Antibody Fv design against the Chitinophaga serine/threonine-protein kinase HipA

Target sequence: MYTSGNVYYNRQLAGVIAATTNGYTFTYDAAYLRHPQALPVSLTLPLTEGAYFSQQLFPFFDGLIPEGWLLDIAAKRWGLKTYDRFALLLHTCQDAIGAVSIIPHSSMS

Starting design, numbered sequentially along each chain: VH: QVQLQESGAEVMKPGASVKISCKATGYVFELNPIEWVKQRPGHGLEWIGEIQPEDGETYYNEKFKGKATFTADTSSNTAYMQLSSLTSEDSAVYYCARVTFNASYWGQGTTLTVSS VL: DIELTQSPATLSVTPGDSVSLSCRASQSVDSLLHWYQQKSHESPRLLIKYATKLMSGIPSRFSGSGSGTDFTLSINSVETEDFGMYFCQQESEETSTFGGGTKLEIK

Folding the sequences together gives this model.
């Protein structure tokens, strides 16, 4: 089971999205933050040191998941519930969506 | 870079079984289905089925139930298709594919020749 | 199973022509219809997914339209690299099938 993913922006490692017991965190990569041309992955997630926290999946990441009838197809293909947003994110977003891709971190269970 | 590498060509006798492999690199193997497709020379494409490597769940085209069996080894990032009770009708090129909402990657194809 | 009928079986054109390839399903597949190109001795290449979604890296001269039972792949100004076989594929809840293909060849 995967509990985190490496978030790439324009093919550069930008940060880590992770599920926790109480919600989700997003943390920019330290090297990314030092890059003089770094852009935030979203206007809702400005560049900062330290972790963002949310009880629900951050709207930016949730918006990457297929919607409508495409969501139903994706959920069925992987045997996931449509409310399991983080699992859907990790299963559907390994290939780039615009500037963003998300490569799951293996928890190696 | 996503890559699917299939095993090499096979020449088999009728009644035998063969196992074709599909080794995946460049993505998290267990999280995406692997599909299998048959193509006889000069013919169209025929979907055999798919496997989800994470839990081993499989779906088969009814025509291939009893003929094809899918497995996956997540430690080696390799999917397998076994074809049993081979006949001349099984002579074809066999592809594995990873097709997602955003991308499509195919193996190079494995040629199977079944002859007496 | 859902049958997919592709027409014409062969389409002979000159580079620069614009063409349309047809795929008809025996029953509605909503928008679960995909288009592939296959050149001689190559693996299939996905061009269009879900009737209209152009895949990354596919030239914009390719487009897809239709829903339900009638689908079209259009190529605006065919280039020499476009000659080959074109297949449609439907994705049902349990199974998938391919059409018989359309050969696009140089006149």
């Amino acid at each position: 089971m995967y509990t985190s993913g490496n978030v790439y922006y324009n093919r550069q490692l930008a940060g880590v999205i992770a599920a926790t017991t109480n919600g989700y965190t997003f943390t920019y990569d330290a090297a990314y933050l030092r890059h003089p041309q770094a852009l935030p992955v979203s206007l809702t997630l400005p560049l900062t040191e330290g972790a963002y926290f949310s009880q629900q999946l951050f709207p930016f990441f949730d918006g990457l998941i297929p919607e409508g009838w495409l969501l139903d197809i994706a959920a069925k293909r992987w045997g996931l519930k449509t409310y399991d947003r983080f699992a859907l994110l990790l299963h559907t977003c390994q290939d780039a969506i615009g500037a963003v891709s998300i490569i799951p971190h293996s928890s190696m269970s | 870079q996503v890559q699917l590498q299939e095993s090499g060509a096979e020449v088999m006798k009728p009644g035998a079984s063969v196992k074709i492999s599909c080794k995946a690199t460049g993505y998290v193997f267990e999280l995406n289905p692997i599909e299998w497709v048959k193509q006889r020379p000069g013919h169209g494409l025929e979907w055999i089925g798919e496997i989800q490597p994470e839990d081993g769940e499989t779906y088969y085209n009814e025509k291939f139930k009893g003929k094809a069996t899918f497995t996956a080894d997540t430690s080696s990032n390799t999917a397998y298709m076994q074809l049993s009770s081979l006949t001349s009708e099984d002579s074809a090129v066999y592809y594995c594919a990873r097709v997602t909402f955003n991308a499509s990657y195919w193996g190079q194809g494995t040629t199977l020749t079944v002859s007496s | 199973d859902i049958e997919l009928t592709q027409s014409p079986a062969t389409l002979s054109v000159t580079p620069g022509d614009s063409v349309s390839l047809s795929c008809r399903a025996s029953q509605s597949v909503d928008s679960l219809l995909h288009w592939y190109q296959q050149k001689s001795h190559e693996s299939p290449r996905l061009l269009i997914k879900y009737a209209t979604k152009l895949m990354s890296g596919i030239p914009s001269r390719f487009s897809g339209s239709g829903s339900g039972t009638d689908f079209t792949l259009s190529i605006n100004s065919v280039e020499t690299e476009d000659f080959g076989m074109y297949f449609c594929q439907q994705e049902s809840e349990e199974t998938s099938t391919f059409g018989g293909g359309t050969k696009l060849e140089i006149k």

All structures and binding effects described here were computed, and none was measured.

Round 1. With heavy V28P and N32Y, the modelled complex seemed more loosely bound than the starting baseline. Heavy Val28 had packed against target Tyr2, Gln94 and Pro104, with a backbone hydrogen bond to Gln94, while heavy Asn32 had hydrogen-bonded to target Gln94 and the His91 backbone. The variant could not be placed reliably on the target. Proline lacks a backbone NH and tyrosine is much bulkier than asparagine, so either substitution could have been responsible.

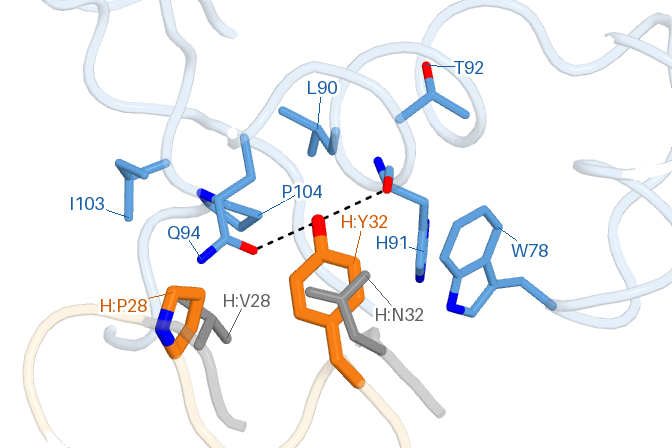
Heavy V28P and N32Y are shown near target His91, Gln94 and Pro104, with old side chains gray, new ones orange and target residues blue. These views use one predicted model apiece and draw its polar contacts as dashes; some don't hold up in repeat predictions, and the text doesn't count them.

Round 2. With heavy Y105F, the predicted interface was about as good as that of the baseline. Both tyrosine and phenylalanine at this CDR-H3 position only grazed target Asp95, which suggested that the hydroxyl contributed little. The baseline was unchanged.

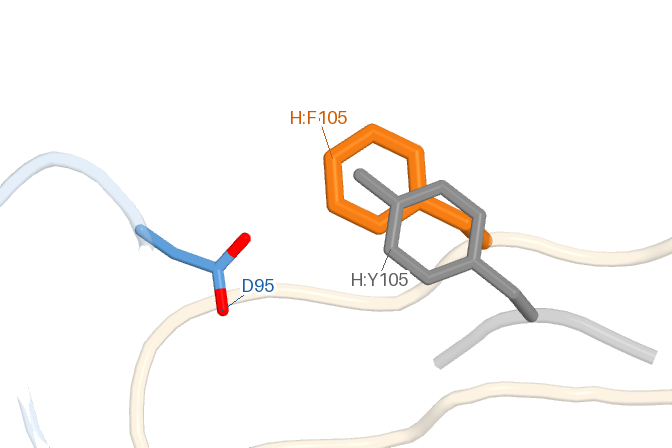
Heavy Y105F is shown with target Asp95.

Round 3. The variant with heavy L31F and T100S was predicted to perform on par with the baseline. Heavy Phe31 kept the leucine's packing against target Tyr2, His91 and Pro104 and its backbone hydrogen bond to Trp78, and also reached Leu90. Heavy Ser100, like threonine, hydrogen-bonded to target Asp95. However, heavy Glu30 stopped packing against target Tyr2, heavy Pro33 left target Trp78, and heavy Glu54 lost its hydrogen bond to target His91. Gains and losses may have cancelled, and neither substitution was kept.

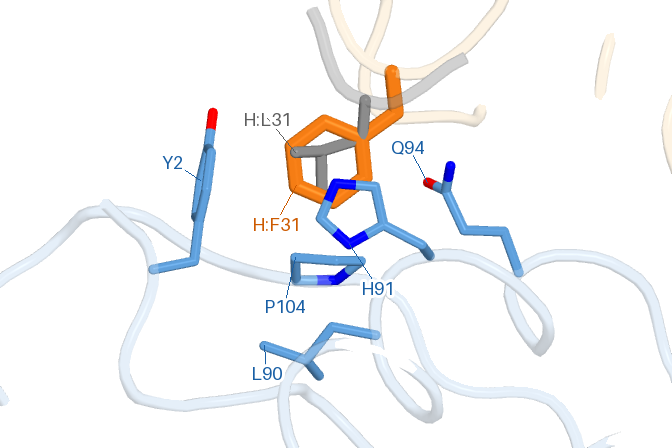
Heavy L31F is shown with target Tyr2, Leu90, His91 and Pro104.

Round 4. With heavy N32F and R98K, the binder was expected to bind less tightly. No dependable model emerged to show what became of heavy Asn32's hydrogen bonds or heavy Arg98's salt bridge with target Asp95. Lysine keeps the charge but has a shorter reach. As in round 1, an aromatic ring at heavy position 32 accompanied the setback, hinting at limited room, though neither round isolated it.

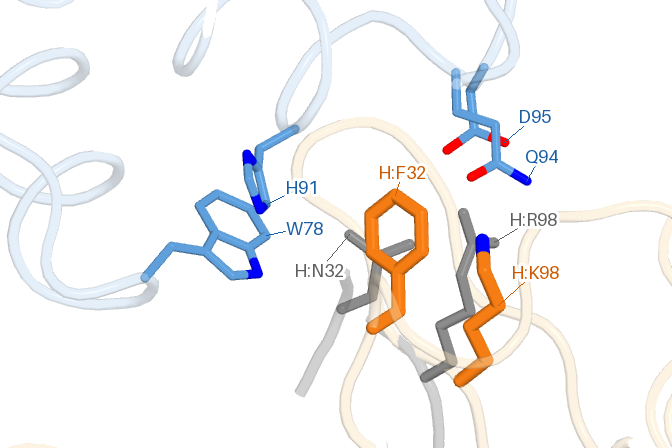
Heavy N32F and R98K are shown with target His91, Gln94 and Asp95.

Round 5. With heavy P33N, the complex seemed more loosely bound in the prediction, and its arrangement was uncertain. Heavy Pro33 had rested against Arg77 and Trp78 in a target helix. Asparagine probably gave up both a compact nonpolar surface and the rigidity that proline lent to CDR-H1.

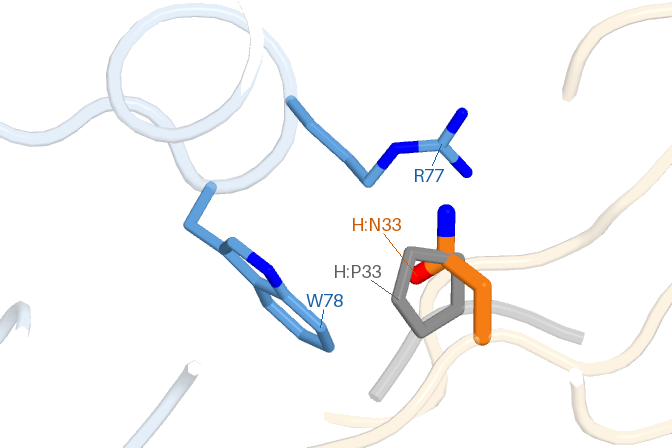
Heavy P33N is shown with target Arg77 and Trp78.

Round 6. Heavy Y105H gave a predicted interface likely better than the baseline's. Histidine made only the same marginal contact with target Asp95, so its own contacts did not explain the gain. Elsewhere, heavy Asn102 formed a hydrogen bond to the target Thr92 backbone and light Glu93 formed a salt bridge with target Lys76. The smaller ring may have let CDR-H3 settle differently. This variant became the baseline.

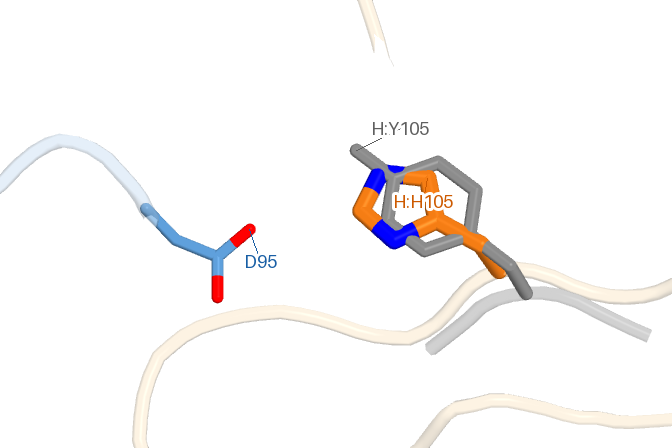
Heavy Y105H is shown with target Asp95.

Round 7. Against the target, the heavy L31T variant was predicted to perform worse than the baseline. It yielded no trustworthy binding geometry. Heavy Leu31 had lain against target Tyr2, His91 and Pro104, and threonine was probably too short and polar to cover those rings.

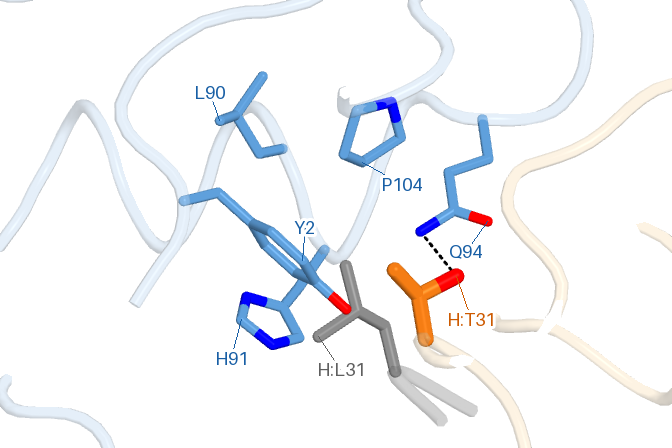
Heavy L31T is shown with target Tyr2, His91 and Pro104.

Round 8. With light L32S, the binder was expected to bind less tightly. Light Leu32 had packed against target Ile73, whereas serine merely brushed Ile73 and Trp69. This greasy face of the target helix apparently needed a hydrophobic partner large enough to reach it.

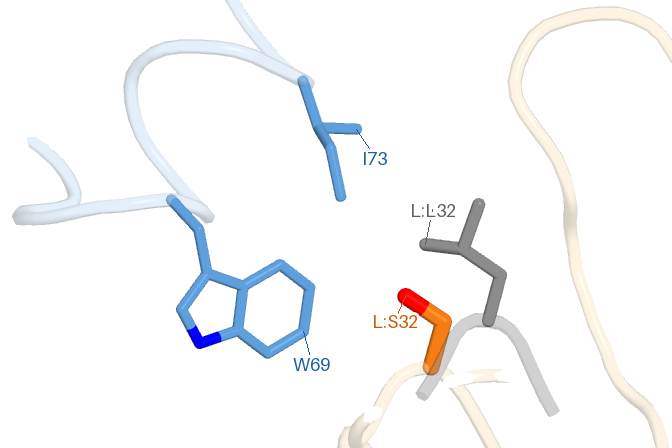
Light L32S is shown with target Trp69 and Ile73.

Round 9. With heavy H105I, the modelled complex seemed more loosely bound. Isoleucine had no lasting contact with the target. Heavy Tyr27 also lost its packing against target Gln94, heavy Asn32 its hydrogen bond to the target His91 backbone, and heavy Glu35 its salt bridge with target Arg77. Because no residue tried at heavy position 105 made much contact, its influence was probably indirect, through loop shape.

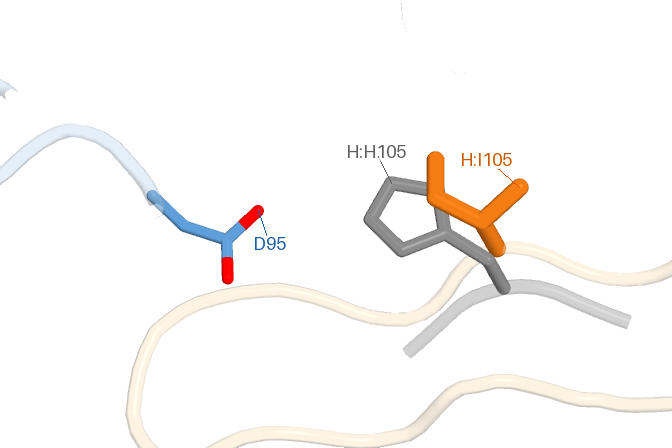
Heavy H105I is shown with target Asp95.

Round 10. For heavy V28L, the computed interface was likely worse than that of the baseline. Leucine still packed against target Tyr2 and Pro104 and reached Ser106, but lost valine's packing and backbone hydrogen bond with Gln94. Heavy Tyr27 also left target Gln94, and heavy Glu30 lost its hold on target Tyr2. New packing of heavy Leu31 against target Gln94 and heavy Thr100 against target Asp95 did not compensate. The longer side chain seemed to displace CDR-H1.

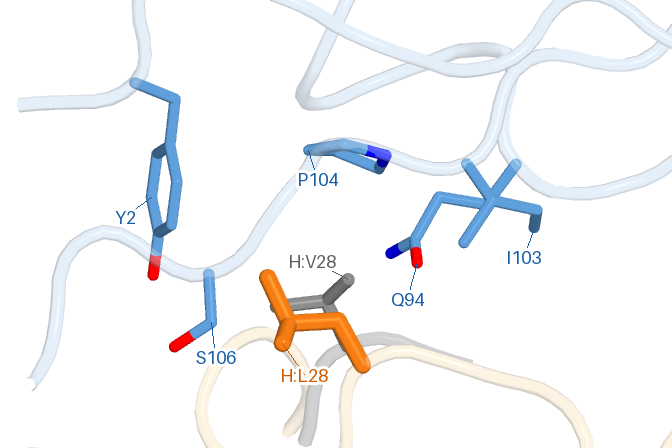
Heavy V28L is shown with target Tyr2, Gln94, Pro104 and Ser106.

Round 11. The heavy P33Y variant was predicted to perform worse than the baseline. Tyrosine preserved the packing against target Arg77 and Trp78 and added a hydrogen bond to the Arg77 backbone. Yet heavy Tyr27 and Glu30 lost their packing against target Gln94 and Tyr2, respectively, and heavy Asn32 lost its bond to the target His91 backbone. Together with round 5, this suggested that proline mattered for holding the loop in shape.

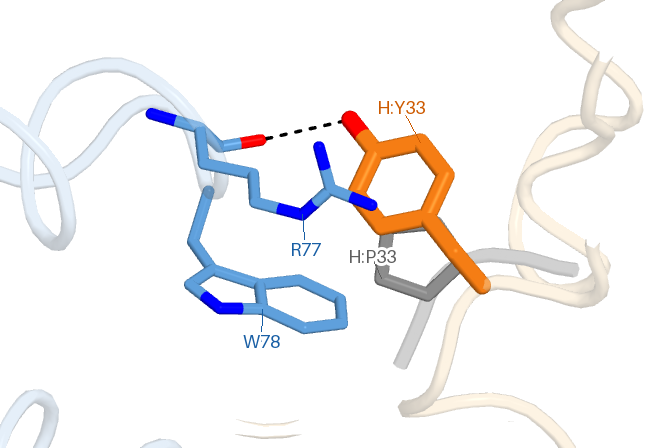
Heavy P33Y is shown with target Arg77 and Trp78.

Round 12. With heavy Q52R, the binder was expected to bind much more tightly. Heavy Gln52 had hydrogen-bonded to the target Arg77 backbone. Arginine bonded to the backbones of both Lys76 and Arg77 and packed against Trp78, while heavy Val99 gained a backbone hydrogen bond to target Arg77. A long, positive side chain plausibly suited the exposed carbonyls at the end of this helix and the neighbouring indole ring. Although the contacts gained in round 6 disappeared, this variant became the baseline.

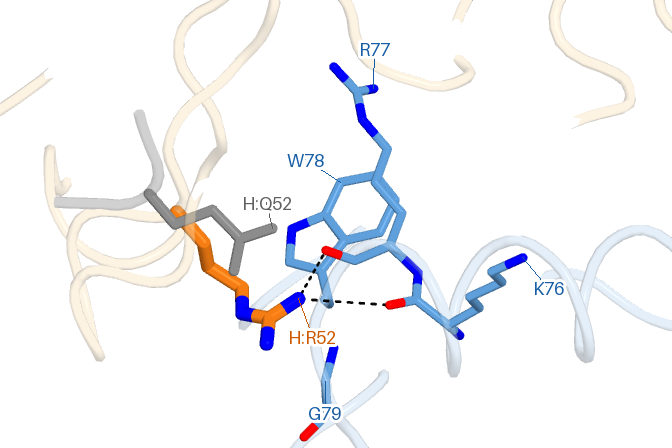
Heavy Q52R is shown with target Lys76, Arg77 and Trp78.

Round 13. With heavy F101L and light Y50P, the modelled complex seemed far more loosely bound. Heavy Phe101 had packed against target Pro66, Leu70, Ile73, Ala74 and Trp78, but leucine reached only Pro66. Light Tyr50 had covered target Trp69 and Leu70, while proline scarcely met Leu70. Heavy Asn102 regained its bond to the target Thr92 backbone, but light Lys49 came close to the similarly charged target Arg77. Stripping aromatic cover from this hydrophobic patch was the likely cause, though the blame could not be divided between the substitutions.

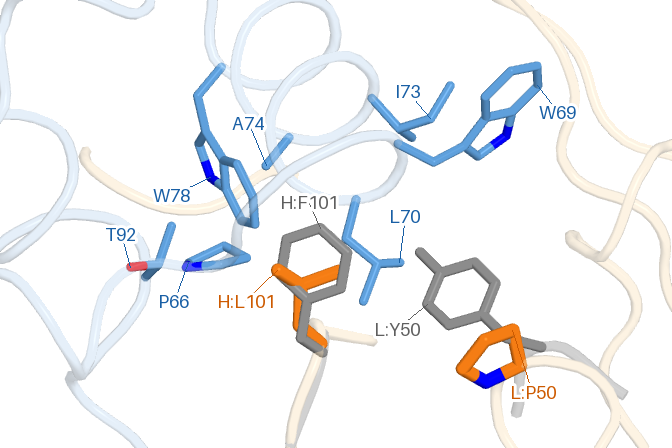
Heavy F101L and light Y50P are shown with target Pro66, Trp69, Leu70, Ile73, Ala74 and Trp78.

Round 14. Heavy L31F, this time alone, gave a predicted interface likely worse than the baseline's. Phenylalanine again added target Leu90 to the leucine's packing partners, but now lost the backbone hydrogen bond to target Trp78. Heavy Glu30's packing against target Tyr2 and heavy Val99's bond to target Arg77 also went. Here and in round 3, the larger ring seemed to gain contact at its neighbours' expense. The different outcomes could have reflected the newer baseline or the absence of heavy T100S.

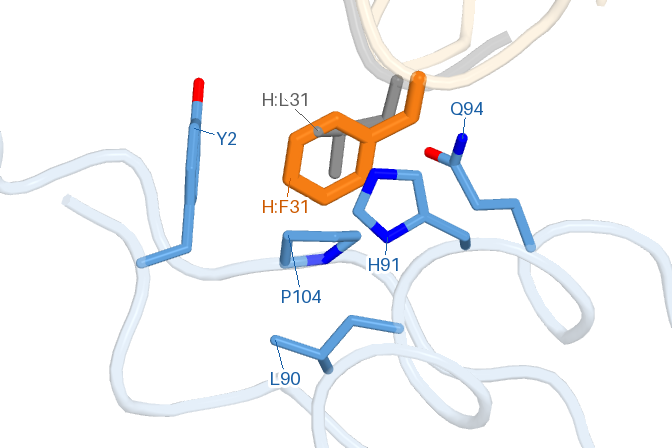
Heavy L31F is shown with target Tyr2, Leu90, His91 and Pro104.

Round 15. The variant with heavy Y27I and N32S was predicted to perform better than the baseline. Heavy Ile27, like the tyrosine before it, only skimmed target Gln94. Heavy Ser32 kept the hydrogen bond to target Gln94 but not the one to the His91 backbone, and heavy Glu54 gained packing against target His91. The smaller residues may have eased the fit, but the contacts gave no clear explanation and neither substitution was tested alone. Both were kept.

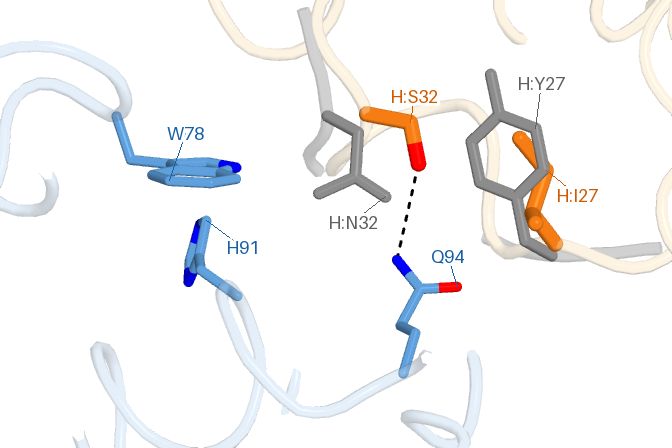
Heavy Y27I and N32S are shown with target Trp78, His91 and Gln94.

The best design overall carried heavy Y27I, N32S, Q52R and Y105H, with the light chain unchanged. Its interface was modelled with confidence and was predicted to be far better than that of the starting design.

Final design: VH: QVQLQESGAEVMKPGASVKISCKATGIVFELSPIEWVKQRPGHGLEWIGEIRPEDGETYYNEKFKGKATFTADTSSNTAYMQLSSLTSEDSAVYYCARVTFNASHWGQGTTLTVSS VL: DIELTQSPATLSVTPGDSVSLSCRASQSVDSLLHWYQQKSHESPRLLIKYATKLMSGIPSRFSGSGSGTDFTLSINSVETEDFGMYFCQQESEETSTFGGGTKLEIK

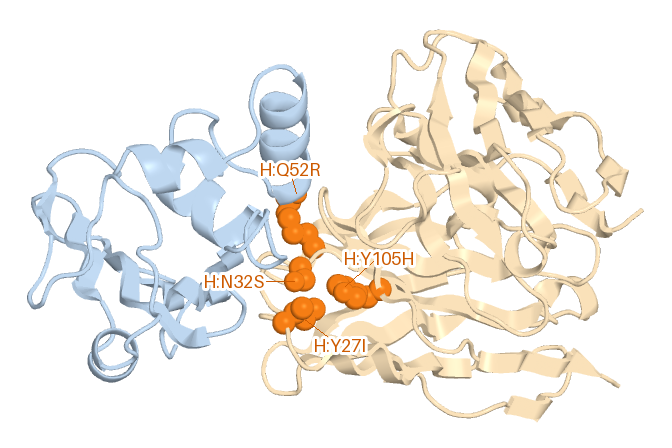
The whole final complex is shown with the target pale blue, the binder pale orange and the side chains that differ from the start as orange spheres.

For this target, the predictions favored large hydrophobic side chains over the helical face around Trp69, Leu70 and Ile73, supplied by heavy Phe101, light Tyr50 and light Leu32. At the end of that helix, they favored heavy Arg52 against the target Arg77 backbone and Trp78, with heavy Pro33 alongside. The best design also retained salt bridges from heavy Glu35 and Glu50 to target Arg77 and from heavy Arg98 to target Asp95, as well as a hydrogen bond from heavy Thr100 to that aspartate.

Around target Tyr2, His91, Gln94 and Pro104, the predictions favored a close fit: aliphatic Val28 and Leu31 on the heavy chain, and a small hydrogen-bonding residue at heavy position 32. Histidine was the best residue tried at heavy position 105, despite its slight contact. The changes to avoid were shrinking the hydrophobic cover, replacing heavy Pro33, making heavy position 31 small and polar, and enlarging CDR-H1 side chains at the cost of neighbouring contacts.